# Reading the interface between a nanobody and HypA

Our target is HypA, a hydrogenase maturation factor from Bacillota: MHELSLTEKILRLVLEQAGNHKAAKITRIKLVIGDLSGIIPACVEQYFGLIAAGTIAAGAKLEFQRSKAELYCPVCEESFEKRPADFNCPRCGSLAQLTESGRECFVESIEVD

Our starting binder is a nanobody of 123 residues: EVQLVESGGGLVQPGGSLRLSCAASGFSFKYYTMSWVRQAPGKGLEWVATISRDGSSTDYVDSVKGRFTISRDNAKKSLYLQMNSLRAEDTAVYYCAAKLPFPILEDDRLEYRGQGTLVTVSS

Backbone model:
């Protein structure tokens, strides 16, 4: 139920932001979801439709953008996109390290009337 | 592994100019709102300027408006502060800071900050 709890936080956040701007309705919510978050966008969308009913966010369109996971090679001193099940630098073969890229989960923007 | 490394500080005369740089690594720079903050000797931290993720929106403390320009280059993962018409009261350690604008996860509420670069304005 990770997606339900996350979706409740998204709703609370966007309603607060819309209230700060005195908006009457939220029409679109742009979200960035990290590769390493384990969050499934389709589940978030389904839950949002249920819990947003009766609020100014009812019927808002959710748009999802992926935050890509990256590894850092300490030998080459370069970052690169992580491939599934692969922790090795494609240039030198050394074991690379996860960065903080791909852990982010945030509301990029909201559109209001 | 997250690093923000400031550079470009130094000694300059009143009325002079400096350009500060901040090189970022270890995180997705393009998603972060970036700021410059400064700390004068014996004083607390003062917010100087902020720039939005795409660079389209900037804001400044009143004391630097018209003299300082914040900018960013997301391809180079770099933040800049052009400082013109420098005054003695601009003497401070300048820090680069990064924060997500609307974080959902608790860990994403943290702000990253560099170790600073010293700017001294003296006649």
């Amino acid at each position: 139920m990770h997606e339900l709890s996350l979706t409740e936080k998204i709703l609370r956040l966007v309603l607060e932001q819309a209230g700060n701007h005195k908006a009457a309705k939220i029409t679109r919510i742009k979200l960035v979801i990290g590769d390493l978050s384990g969050i499934i966008p389709a589940c978030v969308e389904q839950y949002f439709g249920l819990i947003a009913a009766g609020t100014i966010a009812a019927g808002a369109k959710l748009e999802f953008q992926r935050s890509k996971a990256e590894l850092y090679c300490p030998v080459c001193e370069e970052s690169f996109e992580k491939r599934p099940a692969d922790f090795n630098c494609p240039r030198c073969g050394s074991l690379a390290q996860l960065t903080e890229s791909g852990r982010e989960c945030f509301v990029e923007s909201i559109e209001v009337d | 592994e997250v690093q923000l490394v400031e550079s470009g500080g130094g000694l300059v005369q009143p009325g002079g100019s400096l350009r500060l740089s901040c090189a970022a690594s270890g995180f997705s720079f393009k998603y972060y709102t970036m700021s410059w903050v400064r700390q004068a000797p014996g004083k607390g931290l003062e917010w100087v300027a902020t720039i939005s993720r795409d660079g389209s929106s900037t804001d400044y403390v009143d004391s630097v408006k018209g003299r300082f320009t914040i900018s960013r280059d997301n391809a180079k993962k770099s933040l800049y502060l052009q400082m013109n018409s420098l005054r003695a009261e601009d003497t401070a350690v300048y820090y680069c800071a990064a924060k997500l604008p609307f974080p959902i996860l608790e860990d994403d509420r943290l702000e990253y900050r560099g170790q600073g670069t010293l700017v001294t304005v003296s006649s």

Let's look at the site. HypA offers a helix carrying L6, I10 and Q17, strands carrying V32 and S67, and a loop from T99 to E104 that leads into another strand, C105 to E108. The nanobody's CDR1 lies by that loop, while CDR3 pairs its backbone with the following strand and reaches the helix.

Numbering is sequential along each chain, with no antibody scheme. Every structure and every verdict on binding comes from computation, and none is measured. We compare each candidate with the working design, the best so far, beginning with the starting sequence.

## 1. F to Q at position 102

Following the replacement of F with Q at position 102, HypA is predicted to be bound about as well as by the working design. This CDR3 residue gives up its contact with target Q17 and leans on target V107, keeping its backbone hydrogen bond there. The aromatic ring seems dispensable, but without a gain we keep F.

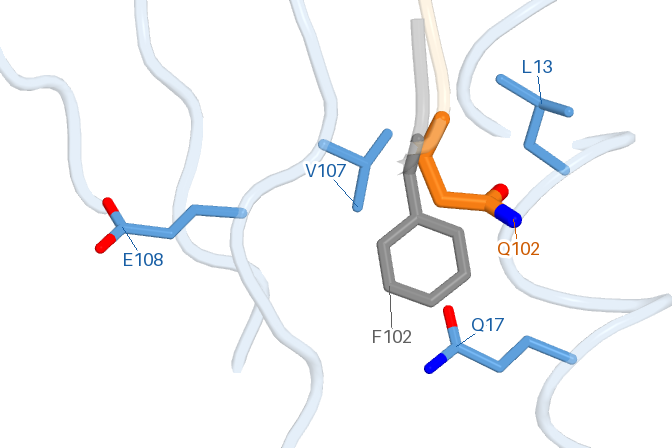
F (gray) to Q (orange) at position 102, with target L13, Q17, V107 and E108 in blue. Dashes in these pictures mark polar contacts in a single prediction; only those that persist from model to model count as bonds in the text.

## 2. F to G at position 102

Next is F to G at position 102; relative to the working design, predicted binding deteriorates. Phenylalanine touches target Q17 and bonds through its backbone to V107, whereas the glycine variant cannot be placed reliably. Removing the side chain may leave CDR3 too flexible to hold that pairing.

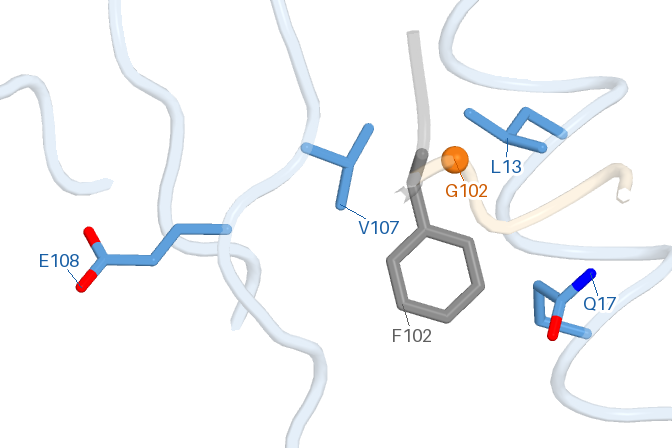
F to G at position 102, laid onto the earlier design's pose, near target Q17 and V107.

## 3. F to L at position 102

For F to L at position 102, the predicted binding outlook is neutral. Leucine preserves the contact with target Q17 and the backbone bond to V107, and also rests against V107. Elsewhere, binder V2 and G26 let go of target E100, and binder S28 loses a hydrogen bond to target S101. Gains and losses may offset each other.

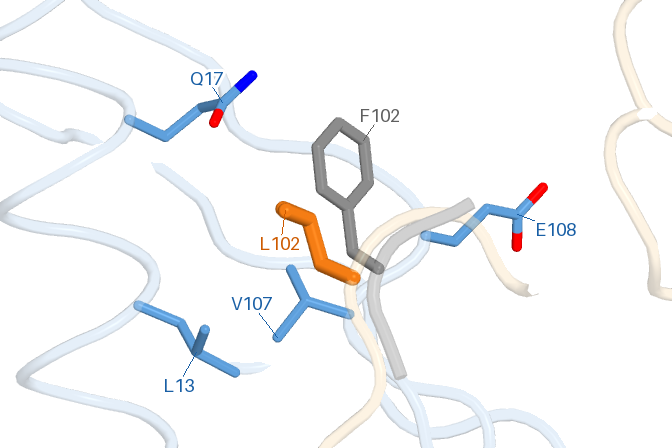
F to L at position 102, with target L13, Q17 and V107.

## 4. Y to R at position 112

Computed affinity following Y to R at position 112 turns out essentially unchanged. This CDR3 tyrosine only grazes target E100, while arginine forms a salt bridge with it. Why no benefit? Perhaps pairing the charges barely repays the cost of taking them out of water.

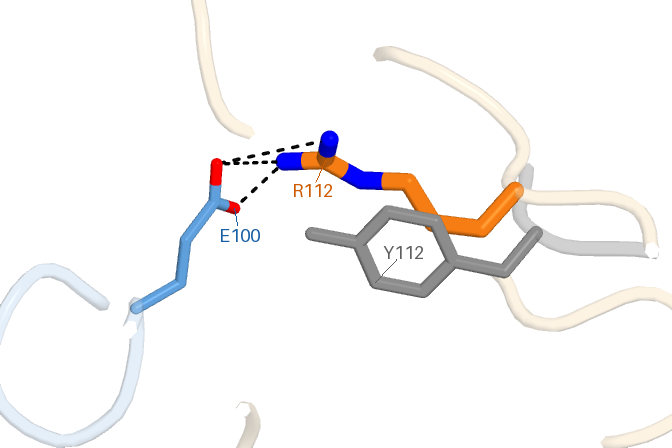
Y to R at position 112, beside target E100.

## 5. S to A at position 28

Basically, S to A at position 28 leaves predicted binding where it is. In CDR1, serine makes hydrogen bonds to target S101 and E104, and alanine simply sits against S101. We can infer that the hydroxyl adds little overall.

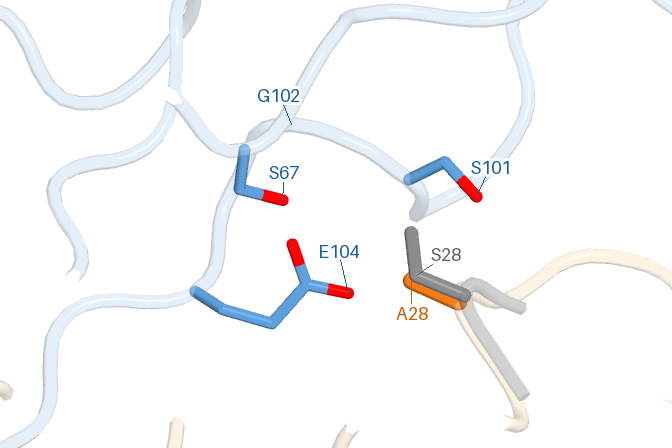
S to A at position 28, with target S67, S101, G102 and E104.

## 6. R to H at position 53

Following R to H at position 53, we expect HypA to be held about as well as before. The CDR2 arginine contacts target F106 and forms a salt bridge with E108. Histidine meets E108 with a hydrogen bond instead, and binder I104 picks up target K9. The salt bridge appears replaceable.

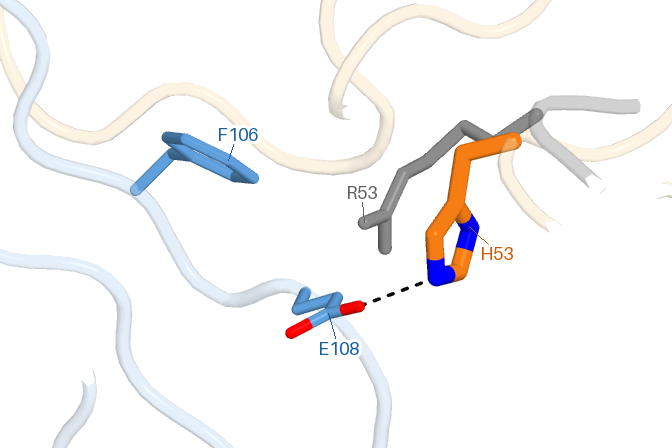
R to H at position 53, facing target F106 and E108.

## 7. Y to G at position 31

Now take Y to G at position 31; against the working design, predicted binding deteriorates sharply. This CDR1 tyrosine lies across target V32, S67 and F106 and hydrogen-bonds to the backbone of R66. With glycine, no trustworthy arrangement of the complex emerges. The likely cause is the loss of a broad packing surface.

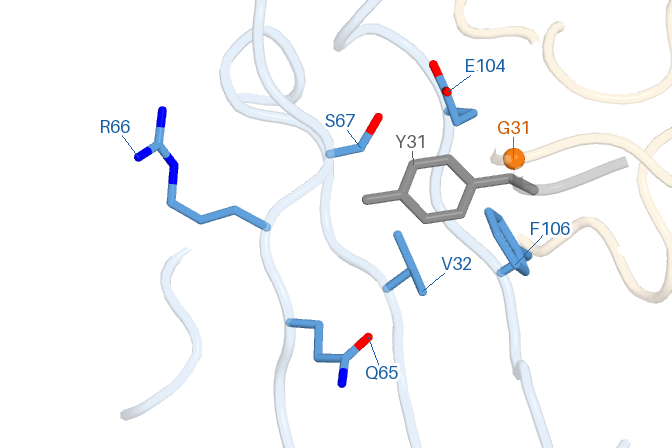
Y to G at position 31, among target V32, R66, S67 and F106.

## 8. S to L at position 28

For S to L at position 28, the predicted outlook is strongly negative. Serine sits within hydrogen-bonding reach of target S101 and E104, but the leucine variant gives us no dependable structure to inspect. Since alanine is tolerated, the trouble is probably hydrophobic bulk in a tight, polar spot.

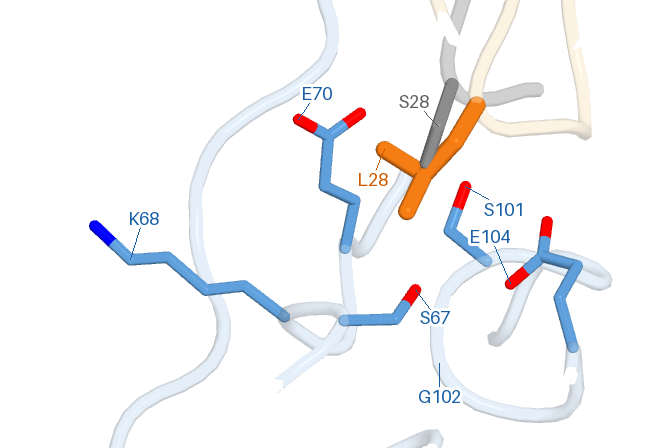
S to L at position 28, with target S67, E70, S101 and E104.

## 9. D to Q at position 108

Predicted affinity following D to Q at position 108 turns out higher. The CDR3 aspartate hardly reaches target R103 and C105. Glutamine hydrogen-bonds to their backbones and rests against target E104. It is longer, can donate hydrogen bonds, and removes a negative charge near an acidic residue, any of which could help. We carry Q108 into the working design.

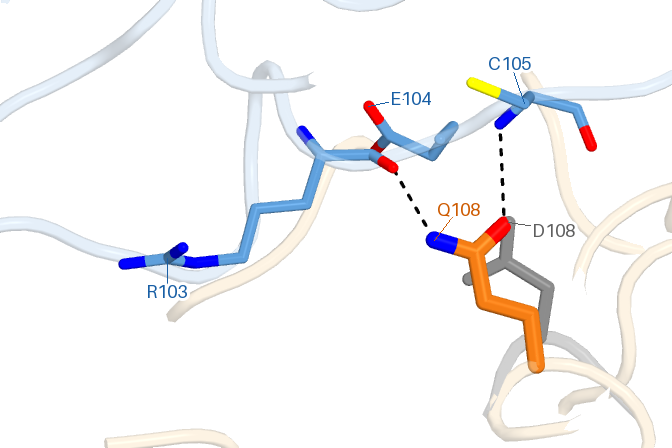
D to Q at position 108, alongside target R103, E104 and C105.

## 10. P to E at position 101

Basically, P to E at position 101 pushes predicted binding upward. In the current working design this CDR3 proline has no lasting contact with HypA, and glutamate only brushes target F106 and V107, so local contacts don't explain the gain.

Farther away, binder Y32 and the backbone of S28 engage target E104, and the binder's framework K77 forms a salt bridge with target E70, while binder F102 loses some contact with target V107. Releasing proline's constraint may let the nanobody settle differently. E101 joins Q108 in the working design.

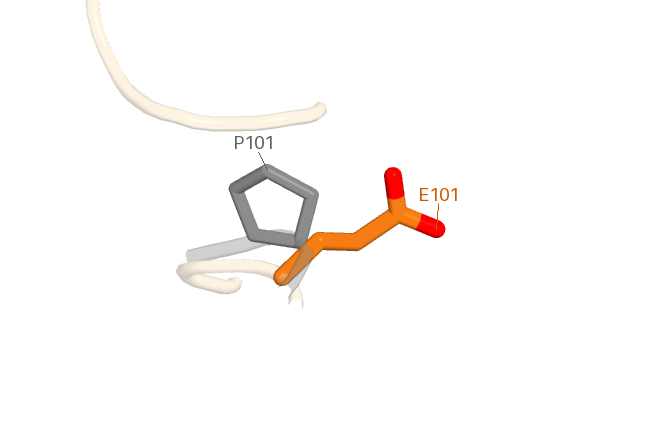
P to E at position 101, with no target residue close enough to be drawn.

## 11. Y to F at position 31

Following Y to F at position 31, HypA is predicted to be bound about equally well. The hydrogen bond to the backbone of target R66 disappears, but the ring still covers V32, S67 and F106. Set beside the glycine result, this suggests that the ring does most of the work.

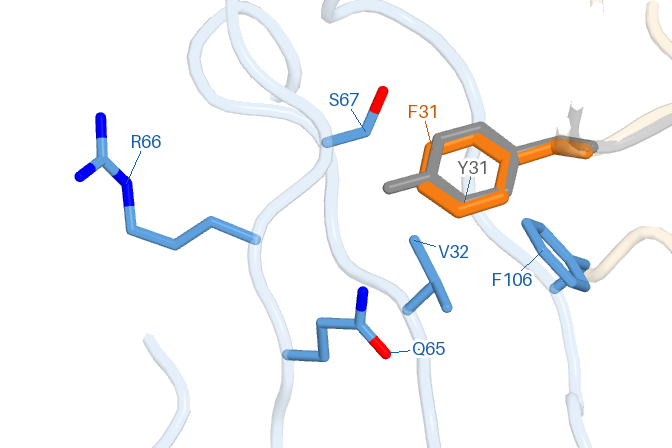
Y to F at position 31, with target V32, R66, S67 and F106.

## 12. L to I at position 100

Here is L to I at position 100; relative to the working design, modelled binding holds steady. This CDR3 residue keeps touching target F106 but leaves E104. Meanwhile, binder R53 trades its salt bridge with target E108 for a hydrogen bond to that residue's backbone. Either hydrophobic shape seems adequate against F106.

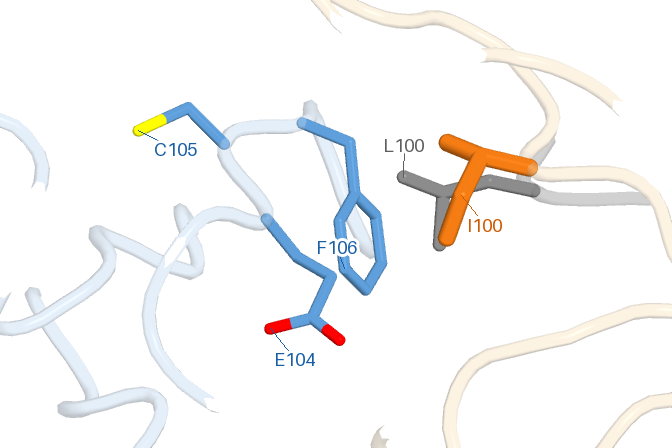
L to I at position 100, next to target E104, C105 and F106.

## 13. F to H at position 27

For F to H at position 27, the computed binding outlook is far worse. The CDR1 phenylalanine only skims target E100, S101 and E104. Histidine hydrogen-bonds to target E70 and, through its backbone, to S101, while binder E1 engages target E100.

But look at the cost: binder G26, S28 and Y31 lose hydrogen bonds to target E100, E104 and R66, respectively. Phenylalanine may support the shape of CDR1 from within, positioning its neighbours.

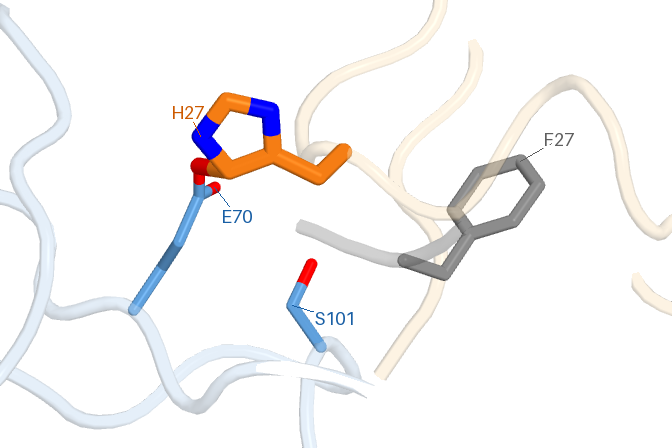
F to H at position 27, with the old binder laid onto the new pose, near target E70 and S101.

## 14. Y to H at position 112

Predicted affinity following Y to H at position 112 comes out much the same. Tyrosine's faint touch on target E100 gives way to no persistent contact, and binder R53 gains a bond to the backbone of target E108. With arginine also neutral, position 112 looks peripheral.

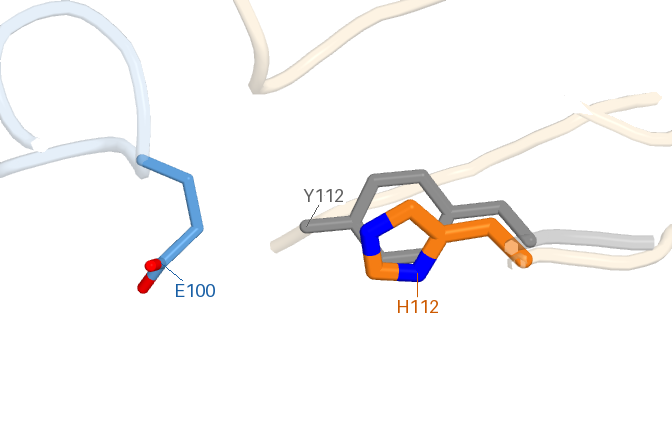
Y to H at position 112, with target E100.

## 15. S to D at position 28

Basically, S to D at position 28 moves predicted binding neither up nor down. The backbone bonds to target S101 and E104 survive, while the side chain switches to target S67 and puts its negative charge near E104.

Binder G26, Y32 and R53 gain hydrogen bonds, but R53 loses its salt bridge and binder Q108 its bond to target R103. These effects may cancel. Unlike leucine, aspartate can hydrogen-bond through its side chain, which may explain why it is tolerated.

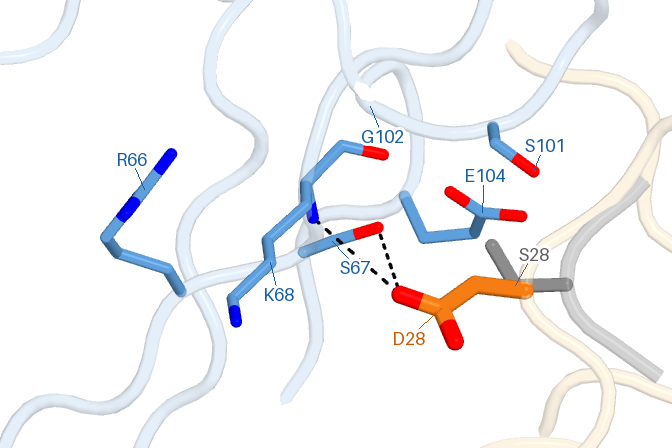
S to D at position 28, among target S67, K68, S101 and E104.

## 16. F to N at position 102

Following F to N at position 102, HypA is predicted to be bound better than by the working design. Where phenylalanine merely touches target Q17, asparagine hydrogen-bonds to it. It also keeps the backbone pairing with target V107, nestles against that residue and bonds to its backbone through the side-chain amide.

Elsewhere, binder R53 swaps its salt bridge for a bond to the backbone of target E108, and binder Q108 releases target R103. Glutamine brings no gain at position 102, albeit in an earlier background, so the shorter amide may fit more closely. We carry N102 forward.

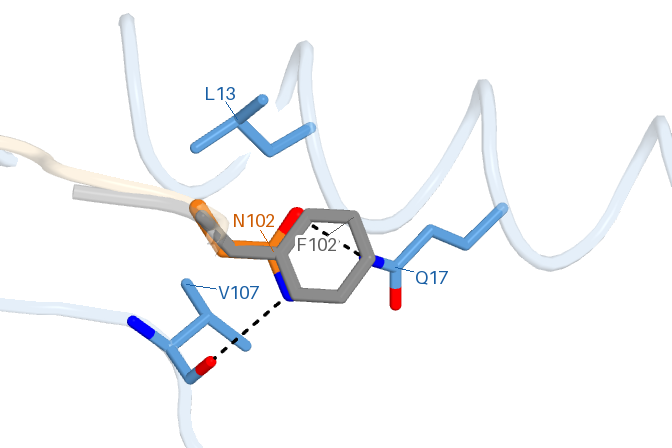
F to N at position 102, with target L13, Q17 and V107.

## 17. Y to N at position 32

Consider Y to N at position 32; relative to the working design, predicted binding falls steeply. This CDR1 tyrosine lies against target E104, whereas asparagine keeps no regular contact with HypA. The ring probably supplies useful packing and may also brace the binder's loops. We keep tyrosine.

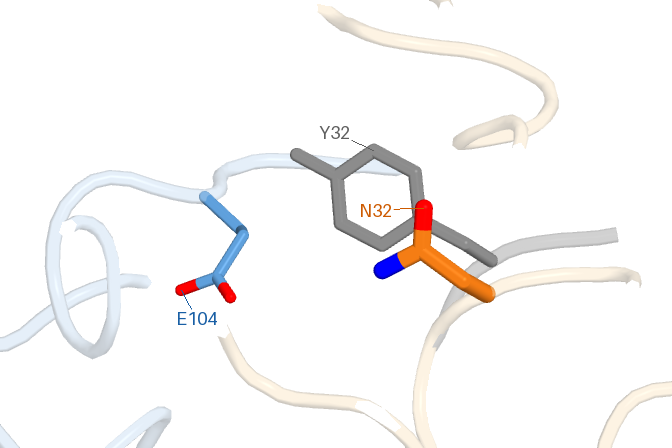
Y to N at position 32, beside target E104.

## The resulting design

The best design combines D to Q at position 108, P to E at position 101 and F to N at position 102. Its predicted binding is far better than the start's, with moderate confidence in the modelled interface.

Here is its sequence: EVQLVESGGGLVQPGGSLRLSCAASGFSFKYYTMSWVRQAPGKGLEWVATISRDGSSTDYVDSVKGRFTISRDNAKKSLYLQMNSLRAEDTAVYYCAAKLENPILEDQRLEYRGQGTLVTVSS

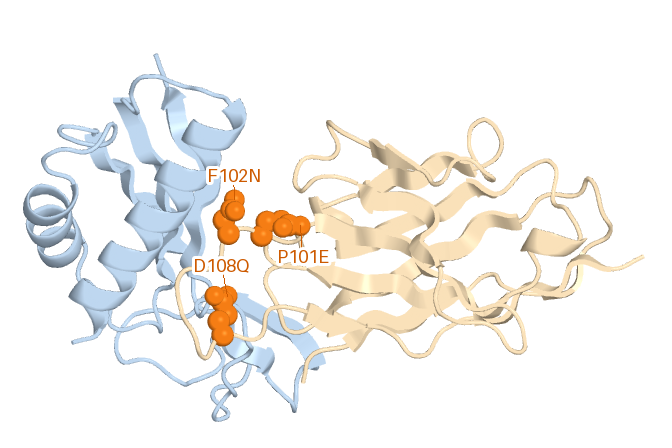
The whole final complex, with HypA pale blue, the nanobody pale orange and side chains that differ from the start as orange spheres.

## What HypA wants from a binder

The predictions favor a CDR3 that follows the backbone of the target strand. Binder N102 and I104 pair with target V107 and C105, and amide side chains add hydrogen bonds, from asparagine at binder position 102 and glutamine at 108. Glutamate is preferred to proline at 101, perhaps indirectly. Around these, hydrophobic binder residues at 100, 104 and 105 cover target F106 and the helix at L6 and I10, although no candidate tests 104 or 105.

In CDR1, they favor aromatic rings at 27, 31 and 32, and a small or short polar side chain at 28. Salt bridges from binder positions 53 and 112 appear optional.

They argue against glycine at binder positions 31 and 102, hydrophobic bulk at 28, and trading the rings at 27 and 32 for smaller polar side chains, even when the replacement makes new contacts of its own.